A tryptophan sits on a helix of our target, with an arginine and a lysine about a turn away, so that a broad aromatic face lies beside positive charge. The target is a heme-degrading domain-containing protein from Bacillota, and the binder was an antibody Fv. Every interface here was generated by a model, and every effect on binding was predicted from it, not measured.

Here is the target: MDKHQVIQDEQKVVFNEFTHELGFKIAQRIIEKVKERQLKSVGVRILFDDLLVFQYLMDGKSEDNWLKRKEKTVLDSGHSSLYVFFHQEDYKDWLNDEQYAVCGGGFPIIINDEVRGVIGVSGLKHDEDHALLTETVREFI

And here is the starting antibody: VH: EVQLVESGGGLVQPGGSLRLSCAASGFILINSYMNWVRQAPGKGLEWVSWISGRKGTTYYADSVKGRFTISRDNAKNSLSLQMNSLRDEDTAVYYCARSIHTEFVNTVSVWGQGTTVTVSS VL: DIQMTQSPSSVSASVGDRVTITCRASQGIDDKLAWYQQKPGKAPKFLIYAASILYSGVPSRFSGSGSGTDFTLTISSLQPEDFATYYCLQNDDDPWTFGGGTKVEIK

Predicted complex (target, then binder):
Amino acid sequence: MDKHQVIQDEQKVVFNEFTHELGFKIAQRIIEKVKERQLKSVGVRILFDDLLVFQYLMDGKSEDNWLKRKEKTVLDSGHSSLYVFFHQEDYKDWLNDEQYAVCGGGFPIIINDEVRGVIGVSGLKHDEDHALLTETVREFI
Amino acid sequence: EVQLVESGGGLVQPGGSLRLSCAASGFILINSYMNWVRQAPGKGLEWVSWISGRKGTTYYADSVKGRFTISRDNAKNSLSLQMNSLRDEDTAVYYCARSIHTEFVNTVSVWGQGTTVTVSS
Amino acid sequence: DIQMTQSPSSVSASVGDRVTITCRASQGIDDKLAWYQQKPGKAPKFLIYAASILYSGVPSRFSGSGSGTDFTLTISSLQPEDFATYYCLQNDDDPWTFGGGTKVEIK
Repeated sequence: MDKHQVIQDEQKVVFNEFTHELGFKIAQRIIEKVKERQLKSVGVRILFDDLLVFQYLMDGKSEDNWLKRKEKTVLDSGHSSLYVFFHQEDYKDWLNDEQYAVCGGGFPIIINDEVRGVIGVSGLKHDEDHALLTETVREFI
Repeated sequence: EVQLVESGGGLVQPGGSLRLSCAASGFILINSYMNWVRQAPGKGLEWVSWISGRKGTTYYADSVKGRFTISRDNAKNSLSLQMNSLRDEDTAVYYCARSIHTEFVNTVSVWGQGTTVTVSS
Repeated sequence: DIQMTQSPSSVSASVGDRVTITCRASQGIDDKLAWYQQKPGKAPKFLIYAASILYSGVPSRFSGSGSGTDFTLTISSLQPEDFATYYCLQNDDDPWTFGGGTKVEIK
């Protein structure tokens, strides 16, 4: 995963519309893939139009603030959290600030070129969190 | 600009106490993990303590546990290290340091200039 | 506690040389390793985190590698300002522990 691929993900992984039920189905599919591939337990969180739609922590995933930090990173940057990781010079001091997560796993819900919410995954390596998230969303768009 | 400035070092006898301070500027202290790291004369680096951001969880090296207390004053944007029951082996330069903290790493990043503590009879 | 063993304890090198410093952990620490540079009388300077990721502003001649127990810091072409002592730090388990340091001296 490199800087160019992350930009392509943000351009291609977009929605015509988004509903709370669609978000729930995407989260379920992410969890199914983790189980099928025998990956480490993850947490999934979805925010849309300022409402928490869904948060689920698989057994073995401890409660922590990483999903919320990834969400804030996406909302404040307008980009995926992996994009922020590759553009750290534009987000000075975010790496040192516990409000943010300068690592992959947060992704914007983009409709008509507007960020309307965030899908977050936490628990794998940060580029794997990003890849699992975007791969899964591609099945629904 | 982010800066950390330590103060409060000095000469103290064994069994004595000192309080170190670290003034932070250019960021809001409560949003960062903060550390104390020390270096004895001619020796390597030794991590002493950290305090988490908003939660305020603390952790200490075994060599100082029960004698040292890390704390912060958010109104003053400052970090403190209260050092009690000082021993000769606590003689060192003490650095205040900020952490990077992401899902895959938590480690010391920005350092102050240090303040010298000498414990000698 | 996790023990960190650095080698060599010192190395003499000339400007332009490739310098390699190693750090070994007493147990697996995944990639939870950082590197620091310290010049006499100065505070340490942060170089690398997660074993291989350069901190912002660090020259590209510095690189890190390794995972598990064996880690390497490499300076591809030594510059006059690189003569210093280098430390690794494991941040996998509390308490965090530094290596003993490697002094890079001018030949």

Numbering runs sequentially along each chain, not by an antibody scheme. That tryptophan, target Trp66, met heavy-chain His101 and Glu103 of CDR-H3. Nearby, both antibody chains gathered around target Leu95 and Asn96, while CDR-H1 and CDR-H2 reached target Glu98.

We begin with light-chain Trp96Tyr, in CDR-L3, which was predicted to leave binding about the same. Neither aromatic ring made steady contact with the target, and the starting design remained the running best.

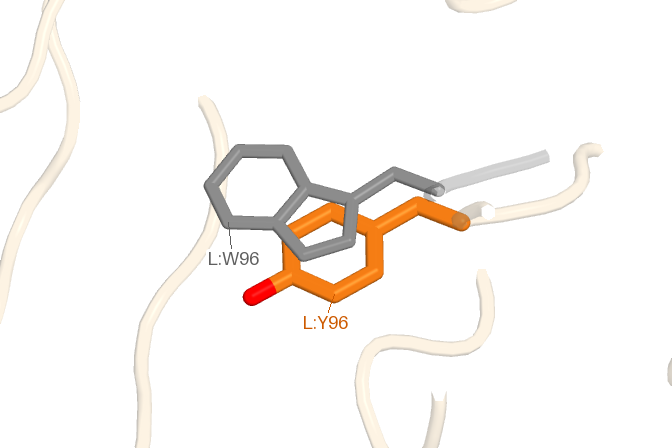
Light-chain Trp96Tyr is shown with the old side chain gray and the new one orange; target residues, blue in close-ups, are too distant to appear. Each close-up shows one of several predicted models, with close polar atoms joined by dashes; a bond that most other predictions lack is treated as absent in the text.

Heavy-chain Arg98Asn, in CDR-H3, also made little difference to predicted binding. The arginine had formed a salt bridge with target Asp93 and rested against target Asn96; asparagine kept only the latter contact. Light-chain packing on target Leu95 was lost too, but the heavy chain gained contacts with target Asn96, Asp97 and Val102, which may have compensated. The edit was not kept.

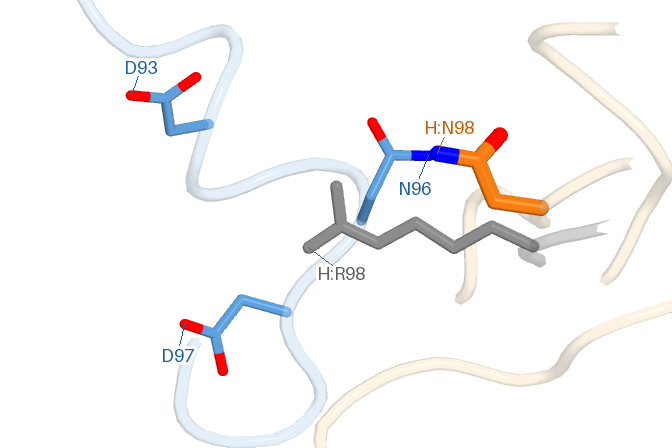
Heavy-chain Arg98Asn appears with target Asp93, Asn96 and Asp97.

The next candidate combined heavy-chain Tyr33Leu and Gly53Lys with light-chain Ile53Trp, and was predicted to weaken binding greatly. The heavy-chain tyrosine had lain against target Glu98, the glycine's backbone had hydrogen-bonded to it, and the light-chain isoleucine had touched target Phe85. The edited antibody could not be placed reliably. Lost packing or added bulk might be responsible, but we cannot single out an edit.

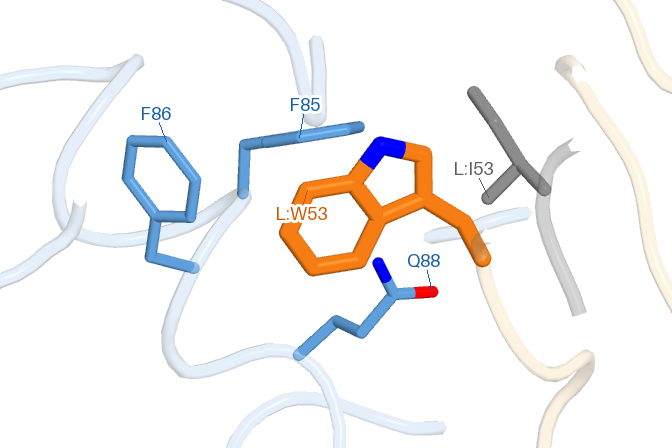
Light-chain Ile53Trp is drawn beside target Phe85, Phe86 and Gln88.

With heavy-chain Asn31Glu, Arg98Asn and Thr102Arg together, predicted binding fell sharply. Heavy-chain Asn31, in CDR-H1, had shared a backbone hydrogen bond with target Glu98, while heavy-chain Thr102 had grazed target Trp66, Leu95, Val102 and Cys103. No dependable arrangement emerged afterward. Since Arg98Asn alone had been tolerated, suspicion falls on putting an acid near an acid, or a long, charged arginine among nonpolar groups.

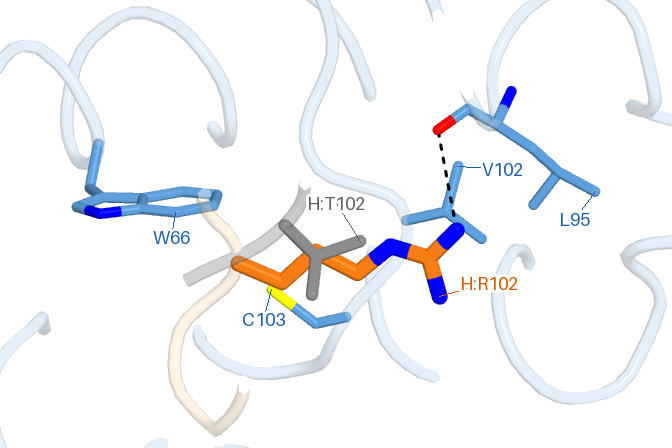
Heavy-chain Thr102Arg is seen among target Trp66, Leu95, Val102 and Cys103.

Heavy-chain Asn106Arg, in CDR-H3, was predicted to strengthen binding. Neither residue steadily touched the target, yet heavy-chain His101 gained a hydrogen bond to target Glu98. The effect may therefore have been indirect, through the way the loop sat. This candidate became the running best.

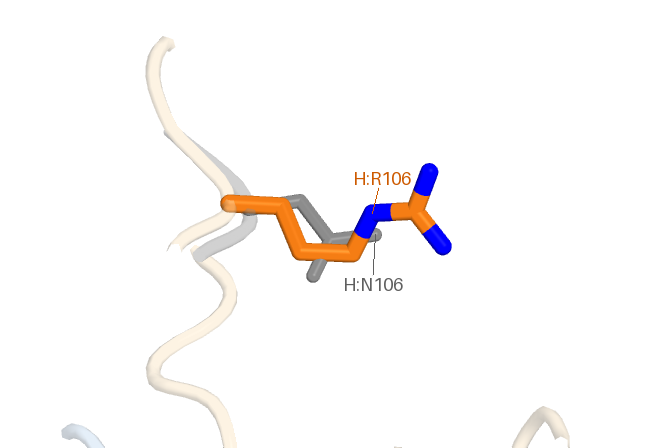
Heavy-chain Asn106Arg is shown with no target residue near enough to draw.

On that background came heavy-chain Ser32Tyr, Ile100Val and Thr102Leu, a set predicted to weaken binding severely. The serine had hydrogen-bonded to the backbone of target Asn96, the isoleucine had leaned on target Leu95, and the threonine had met target Cys103. Enlarging two small residues while trimming the third could have spoiled the fit, though the new complex was too uncertain to tell.

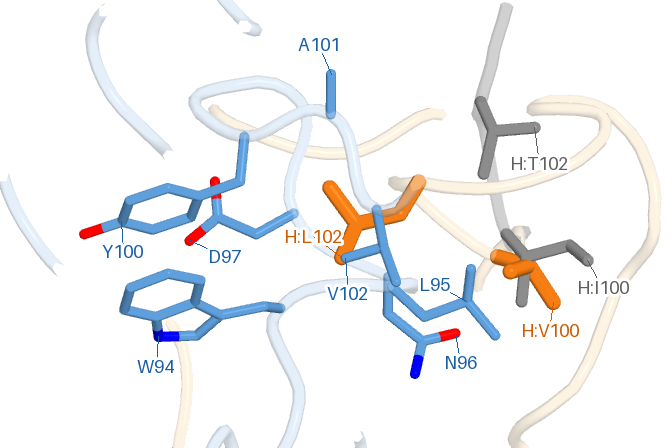
Heavy-chain Thr102Leu and Ile100Val are overlaid on the earlier pose, near target Leu95, Asn96 and Val102.

For heavy-chain Arg98His, the prediction was much weaker binding. Histidine stayed against target Asn96 but gave up the salt bridge to target Asp93, and heavy-chain His101 lost its hydrogen bond to target Glu98. A new salt bridge joined light-chain Asp30 to target Lys125. Remember that asparagine had shed the Asp93 bridge harmlessly in the starting design, so that loss alone seems an incomplete explanation.

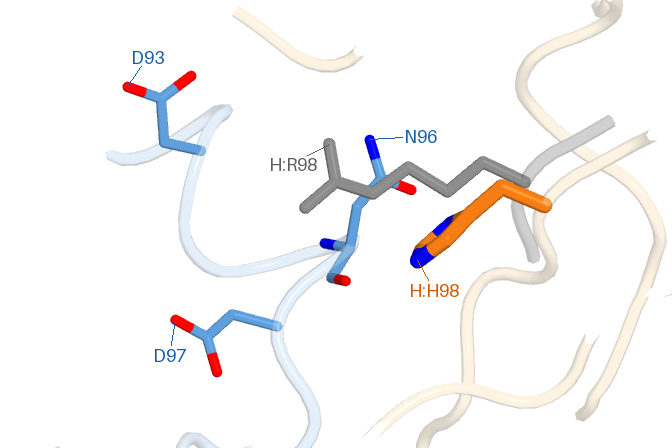
Target Asp93, Asn96 and Asp97 accompany heavy-chain Arg98His.

Then came heavy-chain Ile100Met, in CDR-H3, predicted to strengthen binding. Both side chains lay against target Leu95, so the partner was unchanged. Methionine is longer, unbranched and more flexible, and perhaps settled more closely over the leucine. It joined Asn106Arg in the running best.

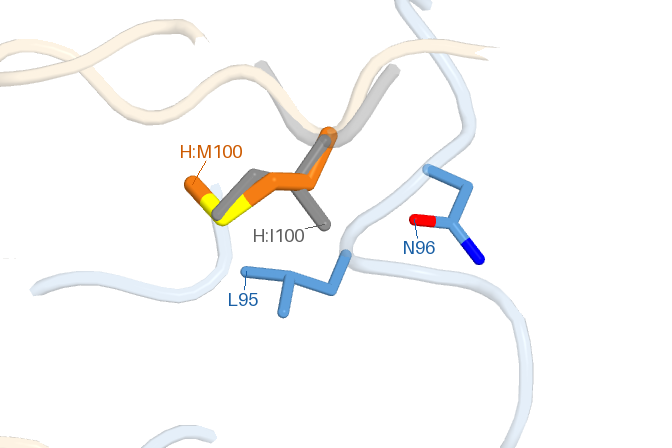
Heavy-chain Ile100Met is pictured with target Leu95 and Asn96.

Heavy-chain Arg98Lys was predicted to weaken binding drastically. By now the arginine also hydrogen-bonded to the backbone of target Asn96, besides pairing with target Asp93. Lysine preserved the charge but yielded no trustworthy placement. Charge alone apparently did not suffice; arginine's flat guanidinium group can donate hydrogen bonds across a wider span than lysine's amine.

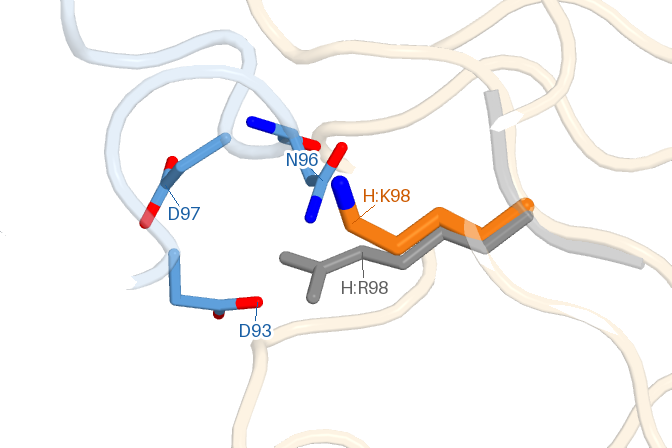
Heavy-chain Arg98Lys is laid onto the earlier pose beside target Asp93, Asn96 and Asp97.

Heavy-chain Met100Val brought a large drop in predicted binding. Valine still touched target Leu95, but heavy-chain His101 lost both its packing and its hydrogen bond with target Glu98. Methionine, isoleucine and valine thus fell in order of reach, suggesting that a longer nonpolar side chain helped seat the neighboring histidine.

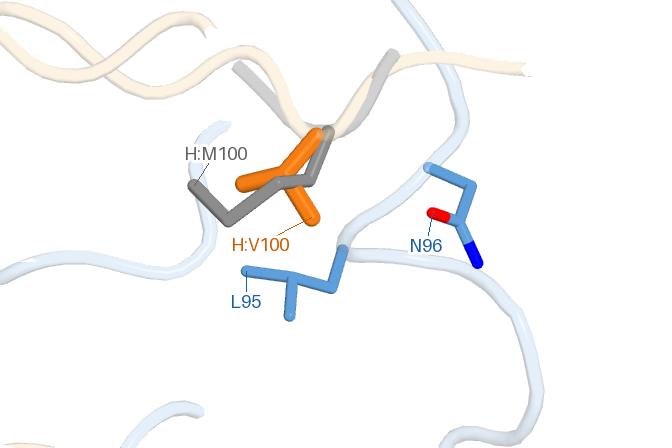
Heavy-chain Met100Val appears alongside target Leu95 and Asn96.

Over in CDR-L2, light-chain Ser56Met left predicted binding essentially unchanged. Serine had only brushed target Gln88 and Glu89, whereas methionine settled against Gln88. Nonpolar contact with such a polar edge may be worth little, and the serine stayed.

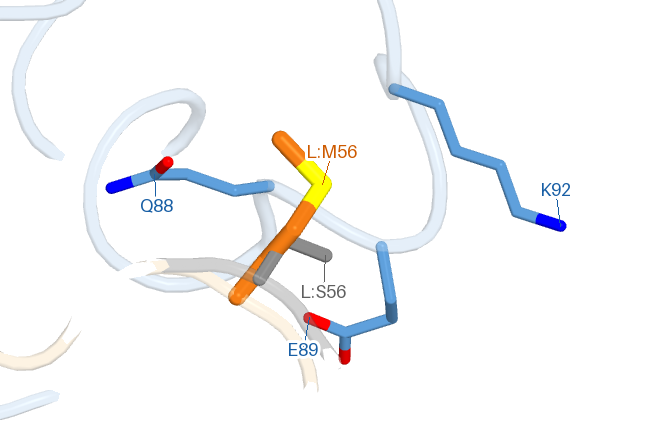
Light-chain Ser56Met is shown near target Gln88, Glu89 and Lys92.

Another candidate brought together heavy-chain Val105Ser and light-chain Asn91Ser and Trp96Tyr, and it was predicted to strengthen binding. None of these CDR-H3 and CDR-L3 positions held a steady target contact before or after, but heavy-chain Thr102 gained packing against target Val102. The loops may have settled differently against each other. Trp96Tyr alone had been neutral earlier, and the credit cannot be divided. All three edits entered the running best.

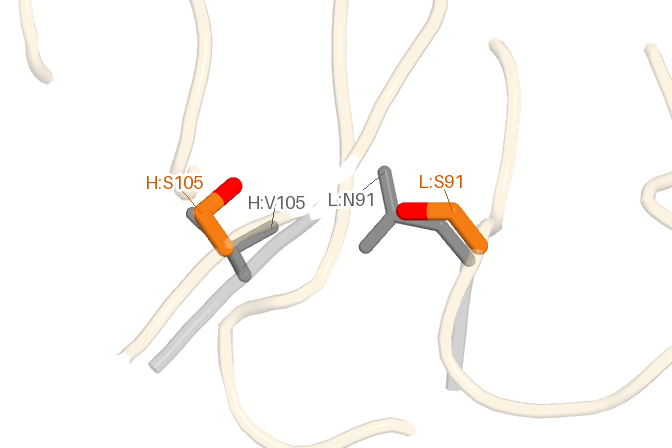
Heavy-chain Val105Ser and light-chain Asn91Ser are drawn with no target residue in range.

Heavy-chain Tyr33Ile, Lys55Pro and Ser109Gly were together predicted to weaken binding by a wide margin. The tyrosine had covered target Glu98 and the serine had hydrogen-bonded to target Asn96, while the lysine had no lasting contact. The model found no convincing complex. Losing those side chains could matter, as could the backbone effects of rigid proline and flexible glycine.

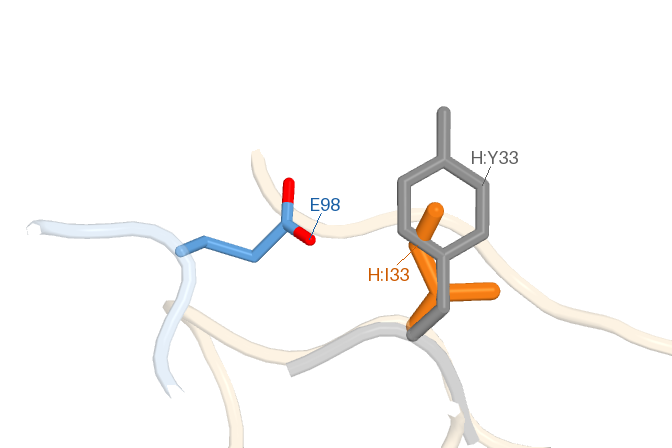
Heavy-chain Tyr33Ile is superimposed on the earlier pose next to target Glu98.

With heavy-chain Ile28Pro, His101Phe and Phe104Asp, binding was predicted to be far weaker. Position 28 stayed clear of the target. Phenylalanine at 101 kept the histidine's packing and its backbone bond to target Leu95, but the hydrogen bonds to target Arg69 and Glu98 disappeared. Aspartate at 104 hydrogen-bonded to the backbone of target His126 while losing contact with target Cys103. Elsewhere, light-chain Asp31 paired with target Lys125, and heavy-chain Thr102 left target Val102. The gains apparently failed to cover the losses, though no edit was isolated.

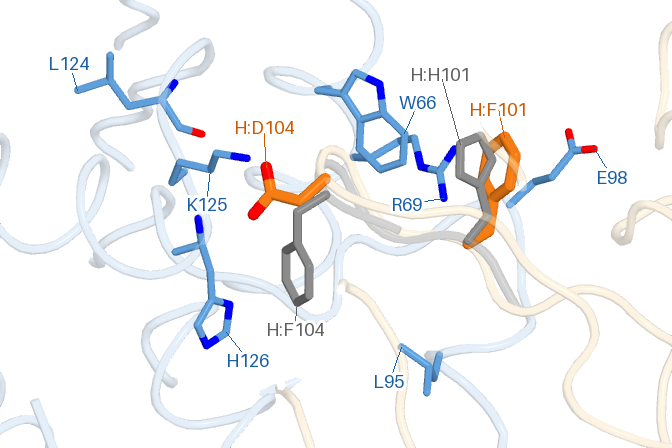
Heavy-chain His101Phe and Phe104Asp are seen with target Trp66, Arg69, Leu95, Glu98 and His126.

On its own, heavy-chain Phe104Arg was predicted to weaken binding greatly. The phenylalanine ring had rested on target Cys103 and His126; with arginine, the antibody's position became uncertain. A large, charged side chain seemed a poor substitute for that nonpolar face.

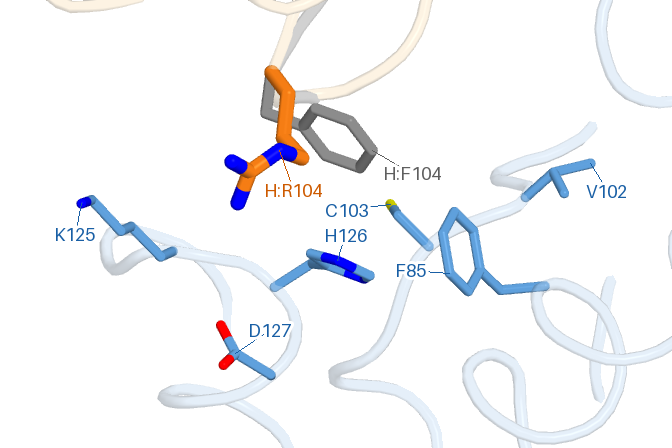
Heavy-chain Phe104Arg is pictured among target Phe85, Val102, Cys103 and His126.

Heavy-chain His101Leu produced a steep fall in predicted binding. Histidine had lain against target Trp66 and hydrogen-bonded to target Glu98, with its backbone engaging target Arg69 and Leu95. Leucine gave no reliable structure to inspect. Like phenylalanine, it lacks side-chain hydrogen bonding, which suggests that a polar ring mattered here.

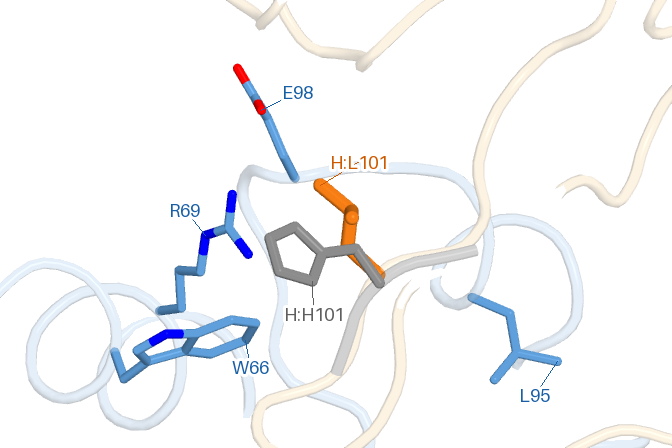
Target Trp66, Arg69, Leu95 and Glu98 are drawn around heavy-chain His101Leu.

Heavy-chain Phe104Gly was predicted to weaken binding severely. It removed the ring that had met target Cys103 and His126, and the complex could not be modelled with confidence. Glycine may also have loosened the loop, but what it shared with arginine and aspartate was the absence of an aromatic surface.

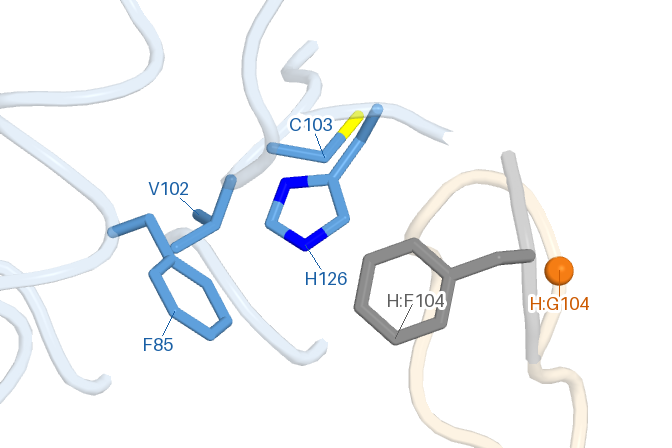
Heavy-chain Phe104Gly appears with target Phe85, Val102, Cys103 and His126.

So the best design overall carried heavy-chain Ile100Met, Val105Ser and Asn106Arg, with light-chain Asn91Ser and Trp96Tyr. It was predicted to bind far more strongly than the start, through a confidently modelled interface.

Here is its sequence: VH: EVQLVESGGGLVQPGGSLRLSCAASGFILINSYMNWVRQAPGKGLEWVSWISGRKGTTYYADSVKGRFTISRDNAKNSLSLQMNSLRDEDTAVYYCARSMHTEFSRTVSVWGQGTTVTVSS VL: DIQMTQSPSSVSASVGDRVTITCRASQGIDDKLAWYQQKPGKAPKFLIYAASILYSGVPSRFSGSGSGTDFTLTISSLQPEDFATYYCLQSDDDPYTFGGGTKVEIK

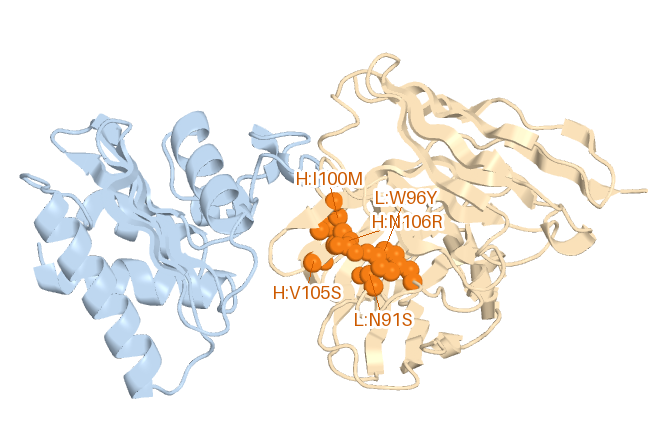
The whole final complex shows the target in pale blue and the binder in pale orange, with side chains that differ from the start as orange spheres.

What, then, does this target want? The predictions favored an interface centered on heavy-chain CDR-H3: arginine at 98 for target Asp93 and Asn96, a long nonpolar residue at 100 for target Leu95, histidine at 101 for target Trp66 and Glu98, and phenylalanine at 104 for target Cys103 and His126. Heavy-chain Glu103 paired with target Lys70, and light-chain Tyr49 and Tyr55 flanked target Leu95, though these were never varied. Small heavy-chain Ser32 and Thr102 and aromatic Tyr33 also looked worth keeping, on the evidence of combined edits only.

The predictions disfavored shortening heavy-chain position 100, replacing the rings at 101 and 104, or treating lysine or histidine as a stand-in for arginine at 98. They favored preserving that core while adjusting nearby loop residues that did not themselves touch the target.